# Designing a minibinder against an alphaproteobacterial flavin reductase

The target is a flavin reductase from Alphaproteobacteria, possibly one domain of it.

Target sequence: MRQAFLDGMSRAAWMVSVVTTDGPAGRAGLTVSAVSTLSADSPKPSLLVCVKDSNASTEVLHRNGVFCVNLLCDDQKYISDVFAGRTAAEDKFATGTWTTLATGSPVLKDALAVFDCSLENAVRHGTHWVLIGGLEAVAMPRGDASPLVHARRSYGRFVPFDTEPATAQPASAAPAAKALGS

Starting binder: DDEVEIIKRFGDDLYYFKLKRNGDSSIKQLDGDDSDISEEVLDFFKKVKKLFAKFSFADFLLAYLS

A model of the two together, with the target as the first chain:
Amino acid sequence: MRQAFLDGMSRAAWMVSVVTTDGPAGRAGLTVSAVSTLSADSPKPSLLVCVKDSNASTEVLHRNGVFCVNLLCDDQKYISDVFAGRTAAEDKFATGTWTTLATGSPVLKDALAVFDCSLENAVRHGTHWVLIGGLEAVAMPRGDASPLVHARRSYGRFVPFDTEPATAQPASAAPAAKALGS
Amino acid sequence: DDEVEIIKRFGDDLYYFKLKRNGDSSIKQLDGDDSDISEEVLDFFKKVKKLFAKFSFADFLLAYLS
């Protein structure tokens, strides 16, 4: 059952984000793909993030009570790798350029979009926490860029259908006429 | 299972709750040195203890998150 579940979920396309925090407990961050909008209702939109309890950044995030969700652009997989712990980086924040908005949480200066949040609610389920963030600030530094995507255990990007050249399809069909053998 | 952990913000204050089915539930402020716990926070604590005592873990999560 577990392996079938993981195989099935690997087919989905996931946005790749880095969730960051800074405050009394220090500065931390982790790569996260389990991010969703929860509500856009006025006056304060909210979002949902799932993080592992065992990740060292999770306790720092809980104690600081603030976090920023930094959506990555398709050319920022190197940032994803650092914050996922796939490198020997001594200081993860030496990778990328960071600023702040409202909460003091690190904001990736050239992110696709950033959602700077106050931690409003969290519930632990098994090995993970479901976090609900109330939005304090938003920016889209590279809002026109393609998002970094993860699917089938690989990184990728979003390419809209309407960005293809108008005649690209017909060229791939030409070899089939030769196979008919008239 | 026998317990659930919750964090919830009340104004500028952030609280951690550990709810246990045996009634030994606890509450702790995360972002302060000390504080008088407001009536709002105590009322919330009472409500979630009652909810967790009443439902299975899965049913509690559905009710709490909805």

Every structure here is a model, and every verdict on binding is computed from such models, not measured.

## The third strand and the loop after it

Step 1 makes two mutations in the binder, K28E on strand 3 and D31S in the loop that follows. The pair is predicted to bind better than the starting design, so both are kept. Lys28 has no lasting contact with the target, whereas Glu28 forms a salt bridge with the target's Arg63. Asp31 touches nothing steadily, and Ser31 only grazes Arg63. Nearby, the binder's Leu30 now packs against the target's His62. The likely reason is charge: an acid suits a spot beside an arginine better than a lysine does. The share due to D31S can't be separated.

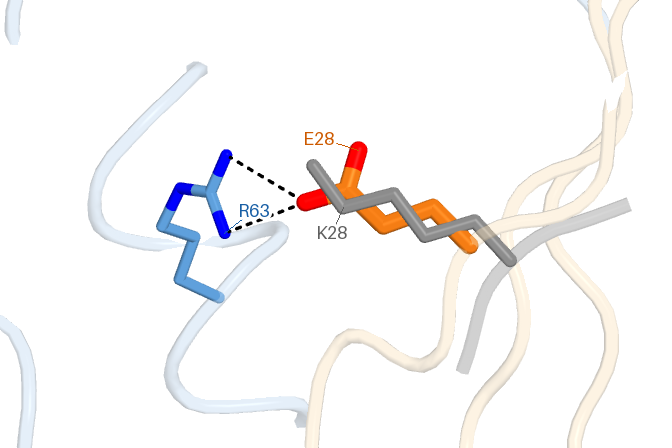
K28E in close-up, with the old side chain in gray, the new one in orange and the target's Arg63 in blue. Only one of the repeated predictions is pictured each time, with dashes for its possible hydrogen bonds; some don't hold up in repeat predictions, and the text doesn't count them.

Step 2 combines E28H on strand 3 with L61Q on helix 2. The result scores below the best design so far, which stays unchanged. His28 loses the salt bridge to the target's Arg63. On the helix, Leu61 packs on the target's His125; Gln61 still does, and adds hydrogen bonds to His125 and to the backbone of Arg124. Leu65 also gains packing on Val123. The new polar contacts evidently don't make up the difference, and the lost salt bridge probably contributes.

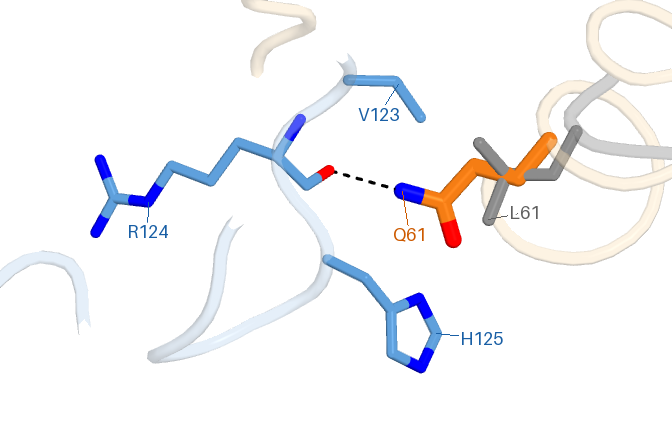
L61Q in close-up, with the target's Val123, Arg124 and His125.

## The second helix and the strands beside it

Step 3 changes two helix 2 residues, L61M and L65F. Expected affinity is about the same, so neither mutation is carried forward. Met61 packs on the target's Val123 instead of His125, while Phe65 turns Leu65's light touch on Val123 and Ile132 into real packing. One greasy contact may simply be traded for another.

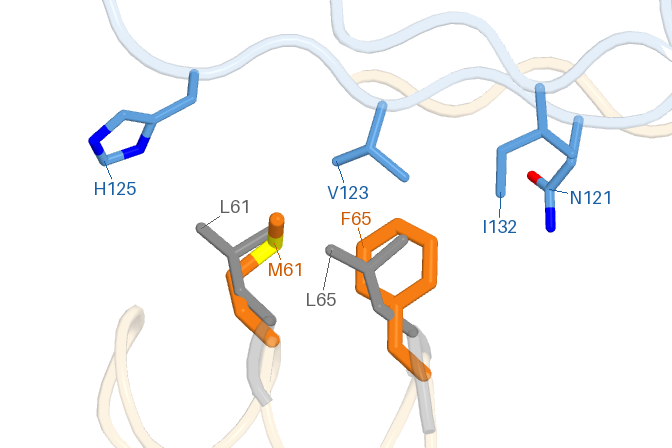
L65F and L61M in close-up, with the target's Asn121, Val123, His125 and Ile132.

Step 4 pairs R9E on strand 1 with F57I on helix 2. It is expected to hurt binding badly, and the best design so far stands. There, Arg9 packs on the target's Glu120, pairs with it backbone to backbone, and uses its side chain to hydrogen-bond the backbones of Gly65 and Leu119. Phe57 packs on His125. With both changed, the model no longer settles on a trustworthy interface, so the new contacts can't be read. Placing an acid near the target's Glu120 is a plausible problem, but F57I may share the blame.

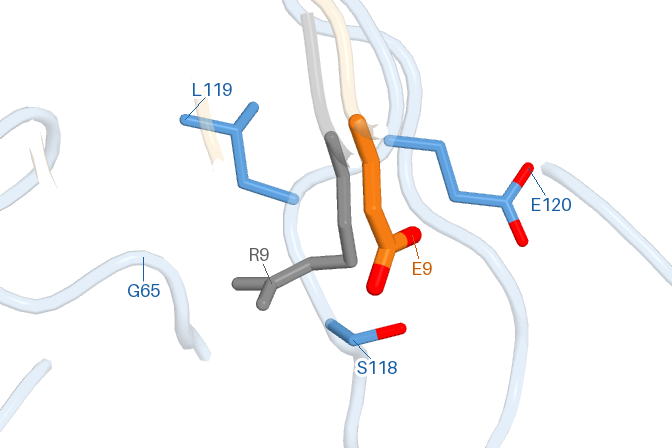
R9E in close-up, with the target's Gly65, Ser118, Leu119 and Glu120.

Step 5 is a single mutation, A58D on helix 2. It is predicted to bind better and becomes the new best design. Ala58 has no steady contact, and Asp58 makes only a slight one with the target's His125. Elsewhere, Ile6 and Leu65 now pack on Val123, and Arg9 gains a hydrogen bond to Ser118. An acid may suit a histidine, which can carry positive charge, though so light a contact explains little by itself.

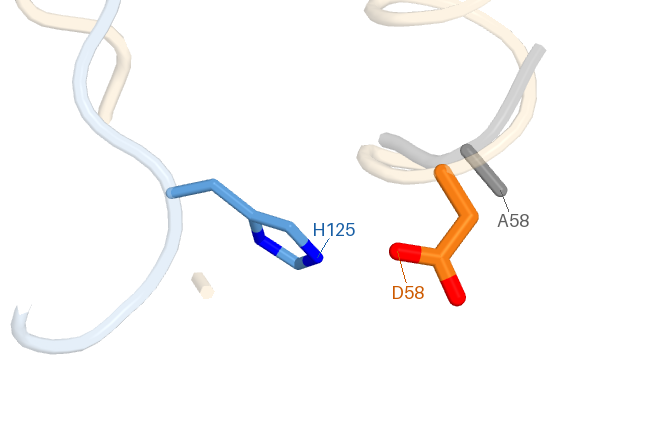
A58D in close-up, with the target's His125.

Step 6 joins Y16R on strand 2 to Y64F on helix 2. Together they are expected to reduce affinity, and neither is kept. Tyr16 packs on the target's Trp129; Arg16 gives that up for a salt bridge with the target's Glu59, but sits near Arg63, where like charges probably repel. Phe64 keeps Tyr64's packing on Val123 but loses its packing on Asn121 and its hydrogen bond there. Glu3 gains a salt bridge with Arg124, while Glu5 loses its packing on that residue and Arg9 its bond to Ser118.

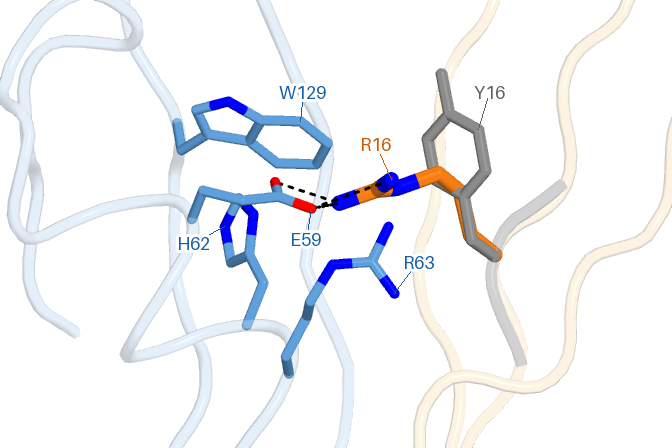
Y16R in close-up, with the target's Glu59, His62, Arg63 and Trp129.

Step 7 tests Y64F alone. It scores far below the best design so far, which is retained. Again Phe64 packs on the target's Val123 but loses both the hydrogen bond to Asn121 and the packing there. Ile6's contact with Val123 and Arg9's bond to Ser118 also disappear. The missing hydroxyl is a likely part of the cost. Why this single change fares worse than the pair in step 6 isn't clear from the contacts.

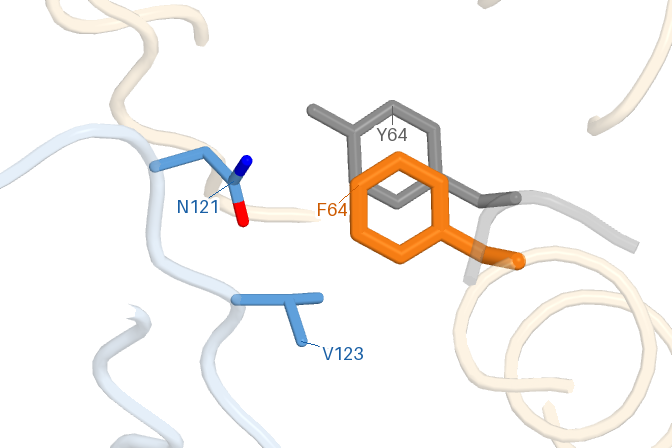
Y64F in close-up, with the target's Asn121 and Val123.

Step 8 brings together F55T, in the loop before helix 2, and L61V on the helix. This pair is predicted to bind better, and both mutations are carried forward. The contacts give little explanation: position 55 touches nothing steadily before or after, and Val61 packs on the target's Val123 and His125 just as Leu61 does. The gain belongs to the pair.

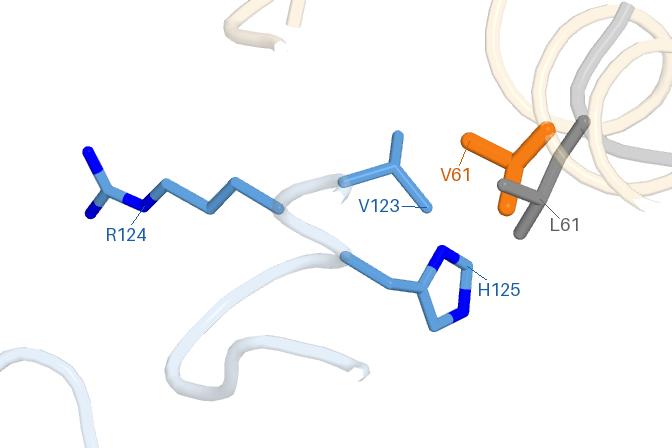
L61V in close-up, with the target's Val123, Arg124 and His125.

## Strand 1 and its neighbors

Step 9 makes four mutations: I7V and K8R on strand 1, L14K on strand 2 and L65A on helix 2. The combination is expected to hurt a great deal and is dropped. In the best design so far, Ile7 packs on the target's His62 and Trp129 and pairs with Ala122 through the backbone. Leu65 packs on Val123, while Lys8 and Leu14 make only light contacts. The variant yields no interface clear enough to read. Cutting Leu65 back to alanine removes greasy surface, which may matter, but the four can't be untangled.

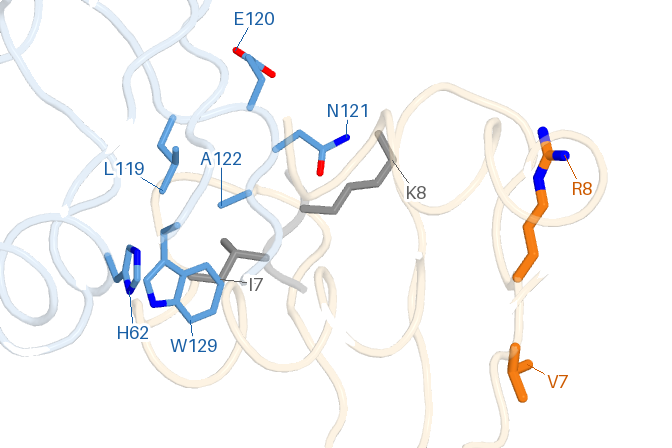
I7V and K8R in close-up, with the variant laid onto the earlier design's pose and the target's His62, Leu119, Glu120, Asn121, Ala122 and Trp129.

Step 10 pairs L30S in the loop after strand 3 with V61H on helix 2. Predicted binding is much worse, so the best design so far holds. His61 looks good on paper: it keeps Val61's packing on the target's Val123 and His125 and adds hydrogen bonds to His125 and the backbone of Arg124. Tyr16 also gains a bond to the backbone of His62. Against that, Ser30 loses Leu30's packing on His62, and Arg9 loses Ser118. The loss of a greasy side chain at position 30 may outweigh the new bonds.

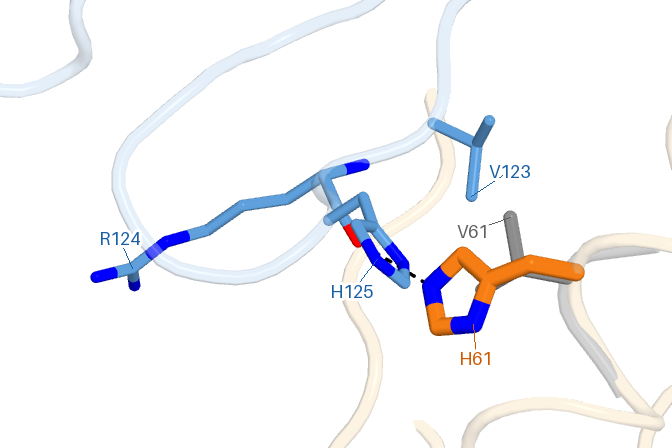
V61H in close-up, with the target's Val123, Arg124 and His125.

Step 11 introduces E5L and R9E on strand 1 with F57R and L65F on helix 2. It scores far below the best design so far, and nothing is kept. Glu5 normally forms a salt bridge and a backbone pairing with the target's Arg124, and packs on Arg124 and Trp129. Arg9 holds Gly65, Ser118, Leu119 and Glu120. The model offers no dependable view of what replaces them. Leucine can't supply Glu5's charge, one likely loss among several.

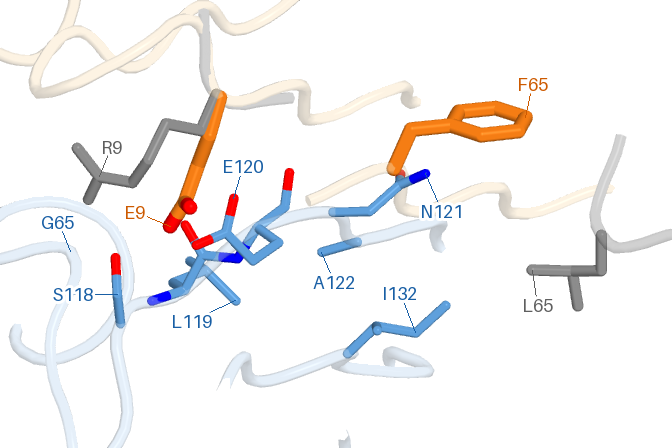
R9E and L65F in close-up, with the variant laid onto the earlier design's pose and the target's Gly65, Ser118, Leu119, Glu120, Asn121, Ala122 and Ile132.

Step 12 shortens two acids, E5D on strand 1 and E28D on strand 3. The pair is predicted to bind worse and is set aside. Asp5 keeps every contact Glu5 has with the target's Arg124 and Trp129. Asp28, however, loses the salt bridge to Arg63, perhaps because its side chain is shorter. Arg9 also loses Ser118. New contacts from Tyr16 to Trp129, and from Phe57 and Asp58 to His125, don't rescue the score.

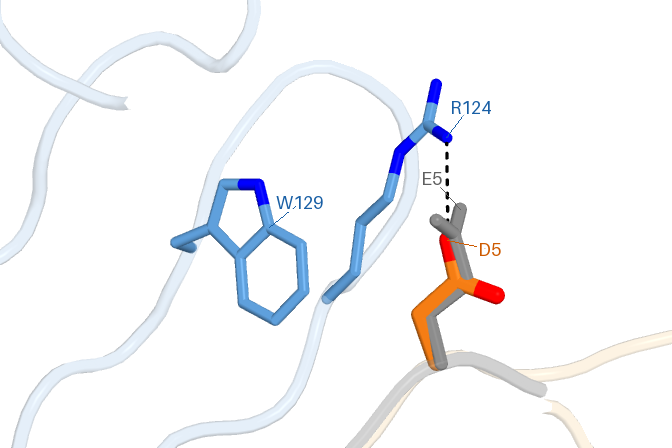
E5D in close-up, with the target's Arg124 and Trp129.

Step 13 combines R9H on strand 1 with V61K on helix 2. Affinity is expected to fall sharply, and the best design so far remains. Arg9's bonds to the target's Gly65, Ser118 and Leu119 and Val61's packing on Val123 and His125 are all put at risk, but the variant's own interface is too uncertain to inspect. A charged lysine is probably a poor swap for valine against Val123.

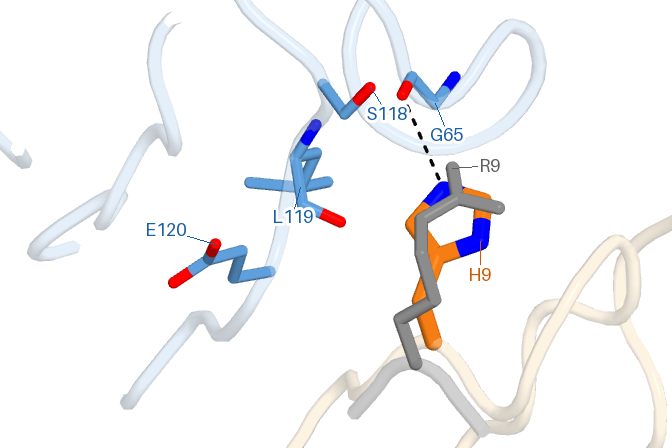
R9H in close-up, with the target's Gly65, Ser118, Leu119 and Glu120.

Step 14 alters I6L, I7F and R9Y on strand 1, plus L30V in the loop. The set is predicted to bind far worse and goes no further. Before the change, Ile6 packs on the target's Val123, Ile7 on His62 and Trp129, and Leu30 on His62, with Arg9 bonded as before. Afterwards no reliable arrangement emerges. Tyrosine lacks arginine's charge and most of its hydrogen-bonding capacity, a probable factor, though not an isolated one.

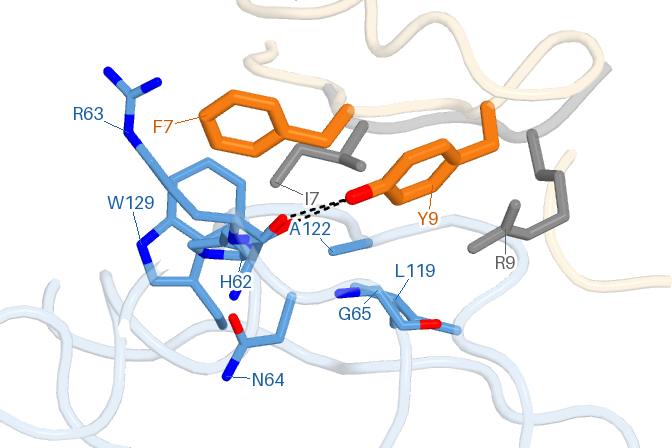
R9Y and I7F in close-up, with the target's His62, Arg63, Asn64, Gly65, Leu119, Ala122 and Trp129.

## Strand 2 and the edges of the interface

Step 15 pairs L14R on strand 2 with E28P on strand 3. It is expected to hurt strongly, and both mutations are rejected. Arg14 packs on the target's Gly65 and hydrogen-bonds its backbone, more than Leu14's light touches achieve. But Arg9 loses its bonds to the backbones of Gly65 and Leu119, forming salt bridges with the target's Glu120 and Glu136 and coming close to Lys44. Ile6 loses Val123, and Pro28 can't make the salt bridge to Arg63. Two arginines may be competing for the same small area.

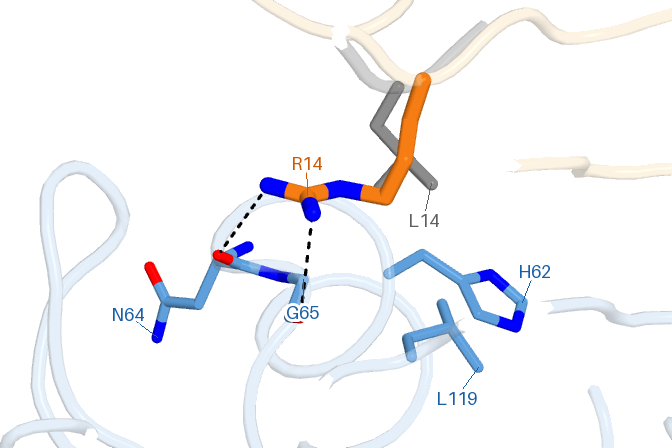
L14R in close-up, with the target's His62, Asn64, Gly65 and Leu119.

Step 16 makes I6F on strand 1, Y16I on strand 2, L30E in the loop and V61Q on helix 2. The group scores far below the best design so far, which is unchanged. At stake are Ile6's and Val61's packing on the target's Val123, Leu30's on His62, and Tyr16's light touch on Trp129. The variant gives no firm contacts to compare. Losing an aromatic ring near a tryptophan may hurt, but four changes at once hide the cause.

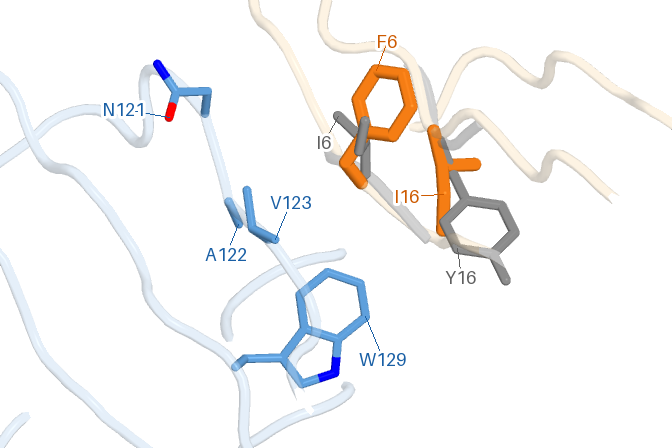
I6F and Y16I in close-up, with the target's Asn121, Ala122, Val123 and Trp129.

Step 17 combines K8Q on strand 1, L14I on strand 2, S31N in the loop and Y64F on helix 2. The set is predicted to bind better and becomes the new best design. Gln8 hydrogen-bonds the backbone of the target's Glu120, where Lys8 only grazes it. Ile14 packs on Gly65, and Asn31 still just brushes Arg63. Phe64 again gives up the bond to Asn121, but now packs on Asn121, Ala122 and Val123. Tyr16 packs on Trp129, Phe57 on His125, and Leu30's backbone bonds to Arg63; Arg9 loses Ser118 and Val61 loses His125. The broader packing may offset the missing hydroxyl here, though Y64F earns no separate credit.

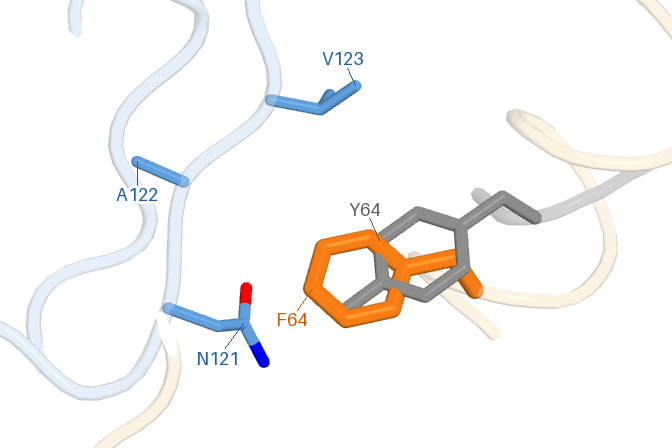
Y64F in close-up, with the target's Asn121, Ala122 and Val123.

Step 18 tries Q8T on strand 1, I14H and Y16R on strand 2, and L30T in the loop. Predicted binding drops steeply, and none is adopted. Thr8 bonds to the target's Asn121 instead of Glu120's backbone. His14 packs on Gly65 and Leu119 and bonds to the backbone of Leu119, but Arg9 loses its bonds to the backbones of both. Arg16 swaps Trp129 for Glu59 and again sits near Arg63, while Thr30 barely reaches His62 and Arg63. Like charges near Arg63 are one probable cost.

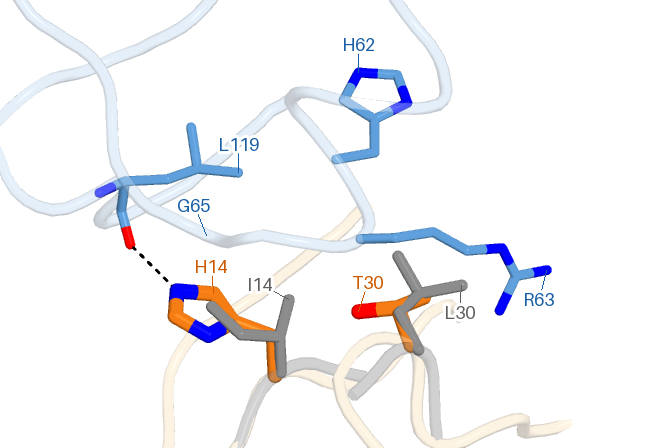
I14H and L30T in close-up, with the target's His62, Arg63, Gly65 and Leu119.

The overall best is therefore the design from step 17, predicted to bind far better than the starting one.

Final binder: DDEVEIIQRFGDDIYYFKLKRNGDSSIEQLNGDDSDISEEVLDFFKKVKKLFAKTSFDDFVLAFLS

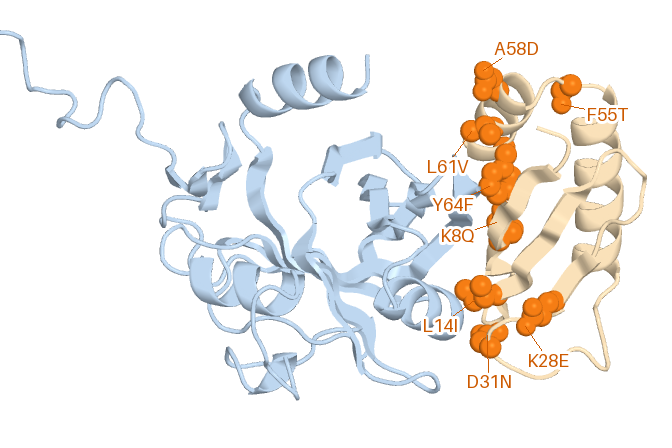
The whole final complex, with the target in pale blue, the binder in pale orange and the side chains that differ from the start as orange spheres.

## What this target wants from a binder

The predictions favor a strand 1 that keeps Glu5 against the target's Arg124, Ile6 and Ile7 against its greasy and aromatic patch, and Arg9 reaching the backbones of Gly65 and Leu119. Every replacement tried for Arg9 (Glu, His, Tyr) falls far behind, though always alongside other mutations. At position 8, Gln belongs to the best design, while Arg and Thr appear only in poor combinations.

Near the target's Arg63, an acid long enough to reach it looks best: Glu28 makes the salt bridge, and His, Asp and Pro all lose it in designs that score worse. Leu30 seems worth keeping, since Ser, Val, Glu and Thr each appear in much weaker sets. Position 14 favors a greasy side chain over Lys, Arg or His, and position 16 an aromatic one over Arg or Ile, again judging from combinations.

On helix 2, greasy side chains at 57, 61 and 65 suit His125, Val123 and Ile132. Polar or charged choices at 61 sit in losing designs even when they add hydrogen bonds. Asp58 is the one helpful mutation tested alone. Position 64 depends on its surroundings: Phe is costly by itself in an earlier design, yet part of the best one. The main things to avoid are positive charge near Arg63, loss of Arg9, and trading greasy packing for extra hydrogen bonds.